Student: What surface does this 71-residue minibinder cover on its target, an HTH deoR-type domain-containing protein from Roseobacteraceae?

Target: MTTETPARRTKHPAEKPSPRTLGRMMGVVRKDRIAQVIREKGFMSSADLAEMFGVSEMTVRRDLSDLEERGDLRRTHGGAILSETCPPEPAPAPFFSDRQRENAEAKARIARKALSLARPQEMVALDIGTTVLELARLMVGDPARRIFSNNLRVAALETRAEVYMLGGKMRPAAMSLVGPVTMEQAGKLWFDVAFLGVSSITEGGIFDFCIEDAEIKRVYAARASRCVVLADQSKFDVNALVQVAGLERIHTLVTDAAPTGALAEALQAAGVEVIVAG

Starting binder: PTEAEANRVTEELMAAFMAEIRRQFRRLGERVRFLPAIGNIMRFRTSSGEVYELPVSPRQAAAYRRLLARQ

In silico complex, binder last:
Amino acid sequence: MTTETPARRTKHPAEKPSPRTLGRMMGVVRKDRIAQVIREKGFMSSADLAEMFGVSEMTVRRDLSDLEERGDLRRTHGGAILSETCPPEPAPAPFFSDRQRENAEAKARIARKALSLARPQEMVALDIGTTVLELARLMVGDPARRIFSNNLRVAALETRAEVYMLGGKMRPAAMSLVGPVTMEQAGKLWFDVAFLGVSSITEGGIFDFCIEDAEIKRVYAARASRCVVLADQSKFDVNALVQVAGLERIHTLVTDAAPTGALAEALQAAGVEVIVAG
Amino acid sequence: PTEAEANRVTEELMAAFMAEIRRQFRRLGERVRFLPAIGNIMRFRTSSGEVYELPVSPRQAAAYRRLLARQ
């Protein structure tokens, strides 16, 4: 009588969330929001965060400890400031206006529209950034999709798609893999389409704040047949540190509002298709 | 922070949490319907009929109610 127990391909990860799992989900969502608030304001005390988020200071201290361990921020005696391992992204609009909620909706609309720009079976590069992550969430449910990325947040998604991670040094602040290994791996591939997030788009091109993240974006842009930029209007004409590419490298811009002025003229002159989602 | 700022931050947190709940259950093939809060307990029903209850702070419960009122 054989006693070999087959490796069980159990139902996976199909279990419904328990109340404890829902509590952990709240913690994850809250930590991301705390990091965003600190990025926007530069410094926040534990007491102010507790008041803002409606939680105890002890909860905030645990969250800040976790965020510091991730590299998103550094704790101080009474609060937290941004990590200085890479220039921080500048804060978007002031925290907690109707514009912030509108931006989240815009990112969702942009992502839904961008999904139609990648056919099943195409070799797709997915960059970092919150708008690209929303697209990734829509793509990973489709087993016909093939995704390449340096974005650890994409790696964390439950997926039915084929997801290939480009390796390298982890940059905890953005949860990205960067450096010469990452560039070399990406440089050996040809993508049908690359979806890029940006810190800024101007008549001078697309920009990022972190040199190491920008280096990977340059490889994606150089190695893709179609380079698609996902950017809500808050990215128009913002000053940023590092140029990724000129507008001539961009095939399509998917956004929530039509560009105007010099940016619109430059996009047209460069032959960039502008798609306004929603 | 002002009361208005705290209310807006909490509202954004709760909206993000509700969206994450929808995303996680969607991966399981389920839809989610958010139900009126009972006291400081947010509630939702899945398409399979299960009801989930999650205790939240008073400010979070108020934000949840405001979000539901907009639907």
């Amino acid at each position: 009588m054989t006693t070999e127990t087959p490796a069980r391909r159990t139902k996976h990860p199909a279990e419904k969330p328990s109340p404890r799992t829902l509590g952990r989900m709240m913690g994850v969502v809250r930590k991301d929001r705390i990091a965003q608030v600190i990025r926007e304001k530069g410094f926040m005390s534990s007491a102010d965060l507790a008041e803002m988020f409606g939680v105890s200071e002890m909860t905030v201290r645990r969250d800040l400890s976790d965020l510091e361990e991730r590299g998103d921020l550094r704790r101080t005696h009474g609060g937290a400031i941004l990590s200085e391992t890479c220039p921080p992204e500048p804060a978007p609009a002031p925290f907690f206006s109707d514009r912030q909620r509108e931006n989240a909706e815009a990112k969702a609309r942009i992502a839904r529209k961008a999904l139609s720009l990648a056919r099943p079976q195409e070799m797709v590069a997915l960059d970092i950034g919150t708008t690209v992550l929303e697209l990734a969430r829509l793509m990973v449910g489709d087993p016909a999709r093939r995704i390449f990325s340096n974005n650890l947040r994409v790696a964390a998604l439950e997926t039915r798609a084929e997801v290939y991670m480009l390796g390298g040094k982890m940059r905890p602040a953005a949860m990205s893999l960067v450096g010469p290994v990452t560039m070399e791996q990406a440089g050996k591939l040809w993508f049908d389409v690359a979806f890029l997030g940006v810190s800024s788009i101007t008549e001078g091109g697309i920009f990022d704040f972190c040199i190491e993240d920008a280096e990977i974006k340059r490889v994606y842009a150089a190695r893709a047949s179609r380079c698609v930029v996902l950017a809500d209007q808050s990215k128009f004409d913002v000053n940023a540190l590092v140029q990724v590419a000129g507008l001539e490298r961009i095939h399509t811009l998917v956004t929530d509002a039509a560009p105007t002025g010099a940016l619109a003229e430059a996009l047209q002159a460069a032959g960039v298709e502008v798609i306004v989602a929603g | 922070p002002t009361e208005a700022e705290a209310n807006r931050v909490t509202e954004e947190l709760m909206a993000a949490f509700m969206a994450e709940i929808r995303r996680q259950f969607r991966r399981l093939g389920e839809r989610v319907r958010f139900l009126p809060a009972i006291g400081n307990i947010m509630r939702f029903r899945t398409s399979s009929g299960e009801v989930y209850e999650l205790p939240v702070s008073p400010r979070q419960a108020a934000a949840y109610r405001r979000l539901l009122a907009r639907q």

Tutor: It covers a helical patch, including target L22, M25, M26, V29, M52 and F53, bordered by a loop carrying K16 and P17. All structures and binding outcomes here are computed, with no experimental measurement behind them.

Student: In the binder, Q24 rests against target M25, and F44 against target L22. Is the Q24→G + F44→L mutant predicted to bind worse than the start?

Tutor: No, it is about equivalent, so the baseline stays. G24 only grazes target F96 and L44 has no lasting contact, while binder Y52 picks up target P19. Neither original contact seems essential.

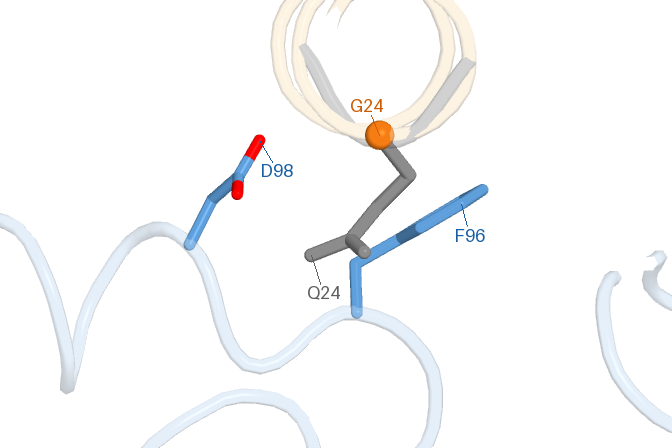
Q24→G near target F96 and D98, with the old side chain gray, the new one orange and target residues blue. Dashes in these pictures mark polar contacts in a single prediction; the text goes by what most predictions agree on, which may be fewer bonds.

Student: Loop residue S48 hydrogen-bonds to target K16. Is S48→Q a predicted upgrade?

Tutor: No, more of a sidegrade, and it is set aside. Glutamine also bonds to that lysine, so either polar group seems to serve. The pose shifts, and binder Q60 loses its bond to the backbone of target F53.

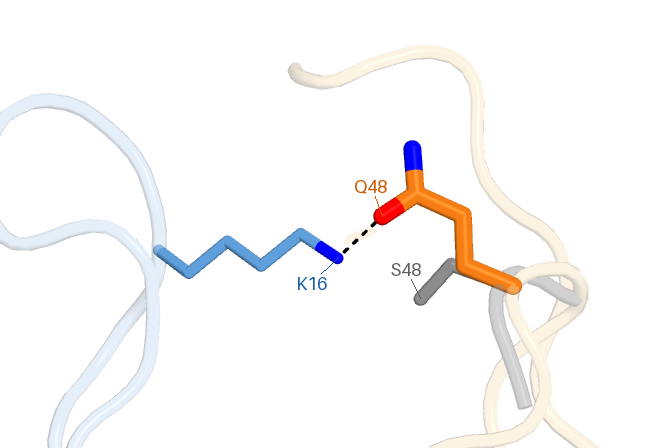
S48→Q beside target K16.

Student: R59, in the second helix, just brushes target E51. Is R59→M expected to increase affinity?

Tutor: No, a large decrease is expected, and the mutant has no reliable pose. Losing a positive charge near a glutamate may matter, but so faint a contact doesn't explain the size of the drop.

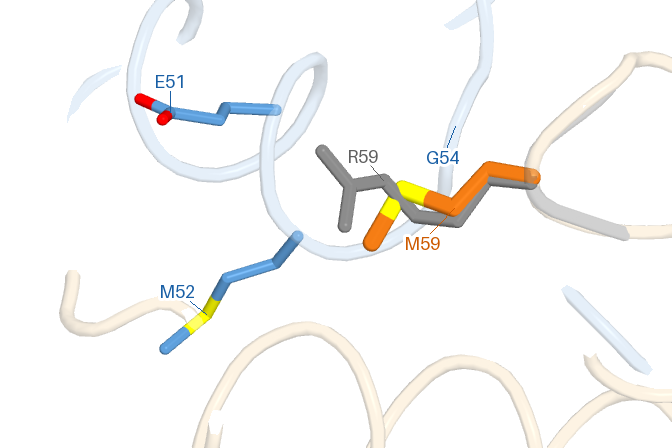
R59→M laid onto the earlier pose, near target E51, M52 and G54.

Student: F17, in the first helix, lies against target M25 and M26. With F17→Y, would the modelled binder be poorer?

Tutor: No, better, and this becomes the baseline. Tyrosine keeps both methionine contacts, touches target L22 and hydrogen-bonds to its backbone, plausibly anchoring the ring. As the pose shifts, binder F25 reaches target L22, Y52 reaches target R9, and R59 reaches target G54.

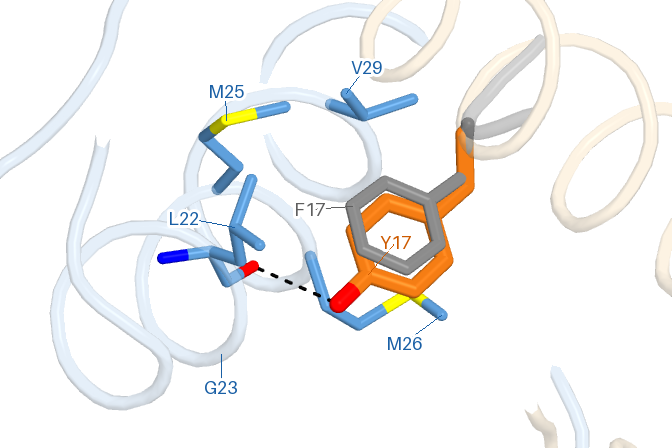
F17→Y among target L22, G23, M25, M26 and V29.

Student: F25 touches target P17 and L22, and L28 touches target E15 and K16. Is F25→L + L28→M predicted to be deleterious?

Tutor: Yes, deleterious. Both new side chains touch only target P17. In the shifted pose, Y17 loses its backbone bond, and binder L13 and M14 leave target M26. New contacts, including some with target V29, apparently don't compensate, though neither substitution can be blamed alone.

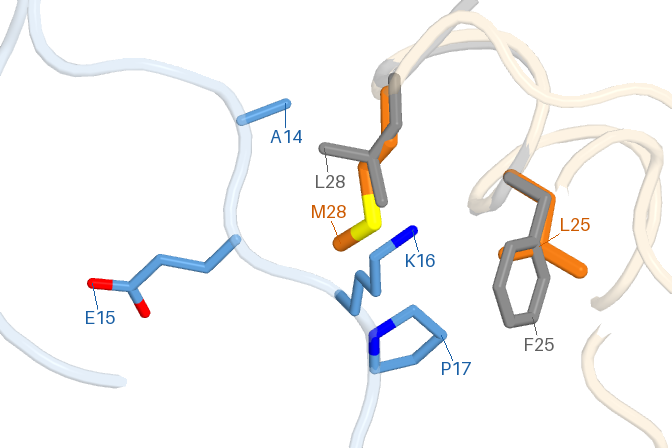
F25→L + L28→M near target A14, E15, K16 and P17.

Student: On the third strand, E50 forms salt bridges with target R9 and K16, and L54 touches target L22. Is E50→Q + L54→M a predicted improvement?

Tutor: No, it's a step backward. M54 keeps target L22 and adds M26, but uncharged Q50 merely skims target K16. Binder F25 also loses target L22, and Y52 loses target R9. The missing salt bridges are a plausible cause, but the substitutions aren't separated.

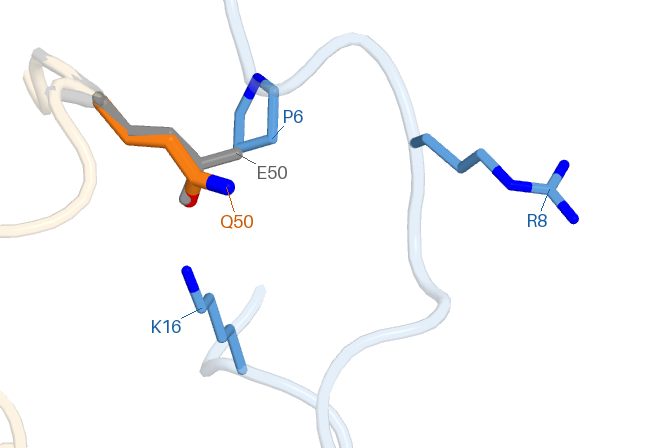
E50→Q near target P6, R8 and K16.

Student: Loop residue E30 also pairs with target K16. Is E30→R + E50→D, which alters both acidic partners, predicted to bind worse?

Tutor: Yes, worse. D50 keeps a bridge to target K16 but not R9, and R30 finds no stable partner. The pose moves, again costing Y17's bond and the contacts of L13 and M14 with target M26. Reversing a charge beside a lysine may contribute.

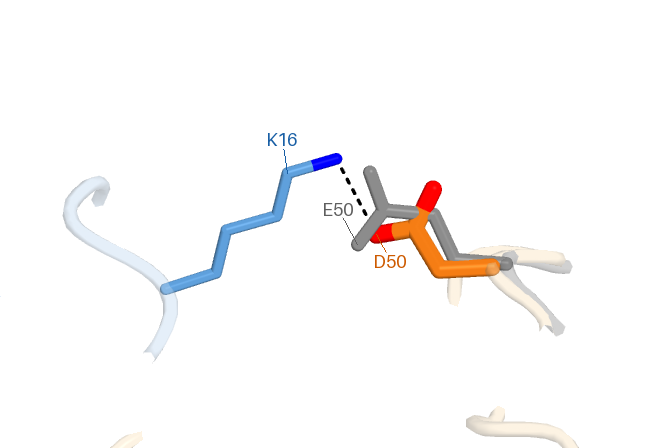
E50→D beside target K16.

Student: V9, in the first helix, nestles against target M52 and F53. Is V9→L an upgrade in the predictions?

Tutor: No, a downgrade. Leucine keeps target M52 but trades F53 for V37, and binder L13 and M14 come away from target M26. The longer side chain probably nudges the helix out of its seat.

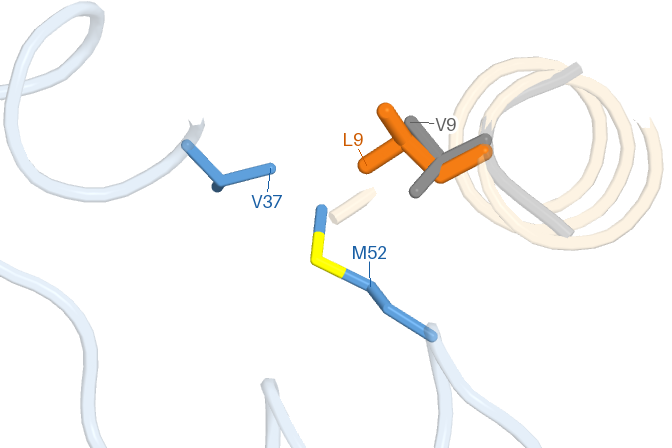
V9→L beside target V37 and M52.

Student: One turn along, L13 touches target M26, V29, R30 and F53. Is L13→F expected to increase affinity?

Tutor: Yes, a large increase is expected, and it joins Y17 in the baseline. Phenylalanine has the same neighbours, so its broad ring probably fills this mostly hydrophobic hollow more completely. Binder E20 also gains target V29 and I21 gains target M25, while P1 loses target E51.

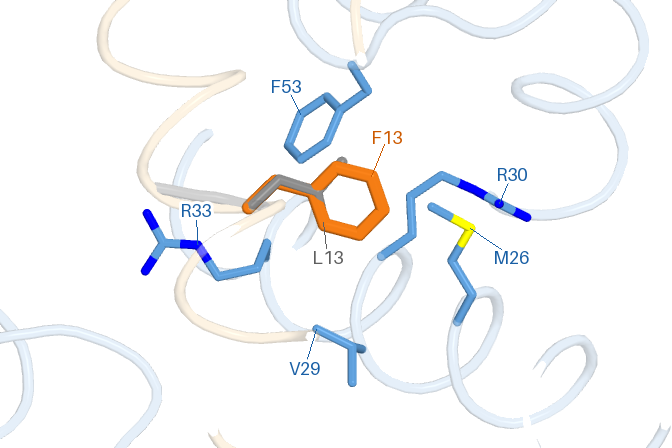
L13→F among target M26, V29, R30, R33 and F53.

Student: Binder E53, on the third strand, has no persistent target contact. Suppose E53→R were present: would predicted binding be poorer?

Tutor: No, about as good as before, so E53 stays. The pose shifts, but arginine finds no partner either, which may be why the charge reversal matters little.

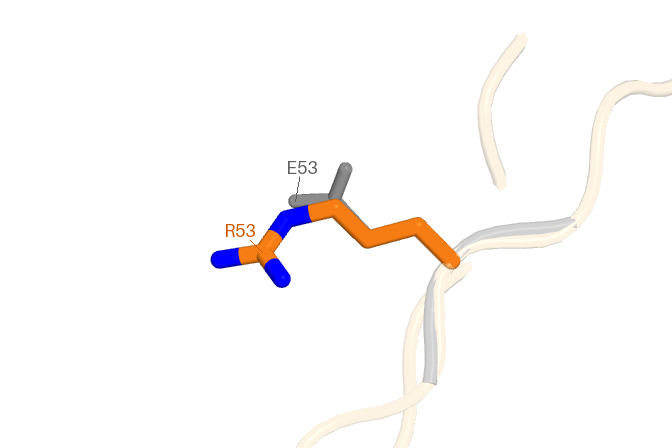
E53→R, with no target residue close enough to draw.

Student: Q24 still leans on target M25, while A63, in the second helix, makes no regular contact. Is Q24→Y + A63→G deleterious to modelled binding?

Tutor: No, it is advantageous, and both are carried forward. Y24 spans target P17 and M25, while G63 stays out of contact. The pose shifts and sheds a few contacts, including binder I21 with target M25. An aromatic ring suits proline and methionine, but glycine's share of the gain is unknown.

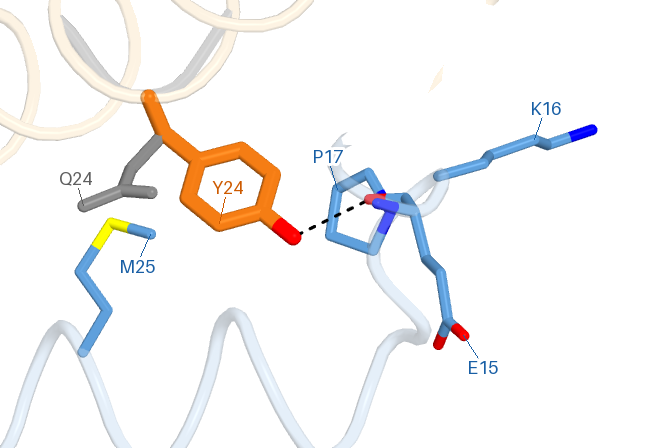
Q24→Y near target E15, K16, P17 and M25.

Student: Y17 bonds to the backbone of target L22, and E50 now bridges to target K16. Is Y17→F + E50→D a predicted improvement?

Tutor: No, it's on par, and the baseline holds. F17 keeps target M25 and M26 without the hydrogen bond, D50 touches target K16 without a bridge, and binder R8 comes near the like charge of target K41. The hydroxyl that helped earlier seems dispensable in this setting.

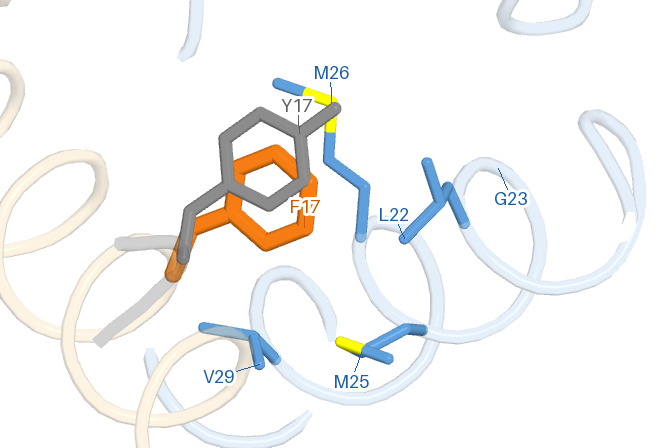
Y17→F among target L22, G23, M25, M26 and V29.

Student: Is E50→D alone, shortening that partner of target K16, predicted to bind worse?

Tutor: No, it is equivalent, so E50 remains. Aspartate makes the salt bridge in a shifted pose. That casts suspicion on E30→R in the earlier pair, although the baseline has changed since.

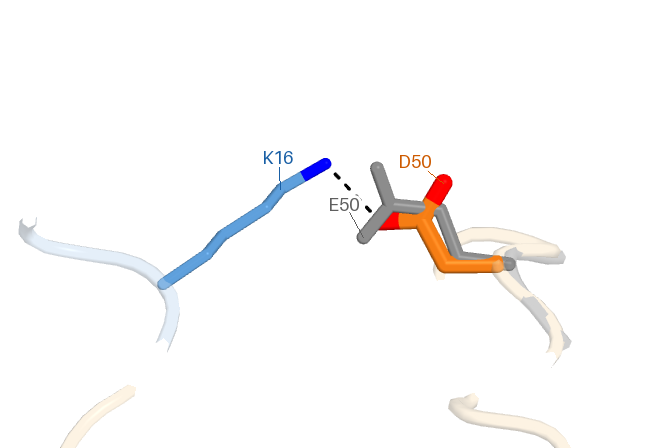
E50→D beside target K16.

Student: R70, near the binder's end, holds no steady contact. Is R70→E a predicted upgrade?

Tutor: No, a sidegrade, and it isn't kept. Glutamate is similarly unengaged, so charge here seems unimportant.

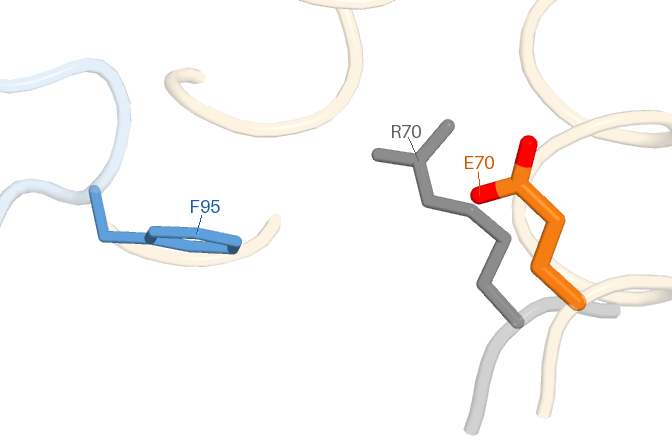
R70→E near target F95.

Student: Which design comes out best overall?

Tutor: The one carrying L13→F + F17→Y + Q24→Y + A63→G. It has a confidently modelled interface and is predicted to bind far better than the start.

Final binder: PTEAEANRVTEEFMAAYMAEIRRYFRRLGERVRFLPAIGNIMRFRTSSGEVYELPVSPRQAAGYRRLLARQ

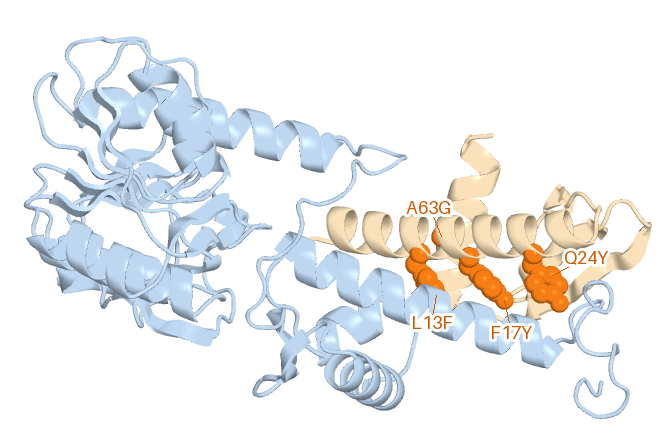
The final complex, with the target pale blue, the binder pale orange and side chains that differ from the start as orange spheres.

Student: So what does this target want from a binder?

Tutor: The predictions favor an aromatic face on the first helix: F13 against target M26, V29, R30 and F53, Y17 over target M25 and M26, and probably Y24 across target P17 and M25. Position 9 does better with compact valine than with leucine. At the edges, they favor an acid at binder position 50, facing target K16, and keeping R59, which in the final design bonds to the backbone of target E51.

They disfavor methionine at 59, as well as the pairs F25→L + L28→M, E50→Q + L54→M and E30→R + E50→D, which disturb contacts around the target's K16 loop. Reversing charge at the unengaged binder positions 53 and 70 brings no predicted benefit.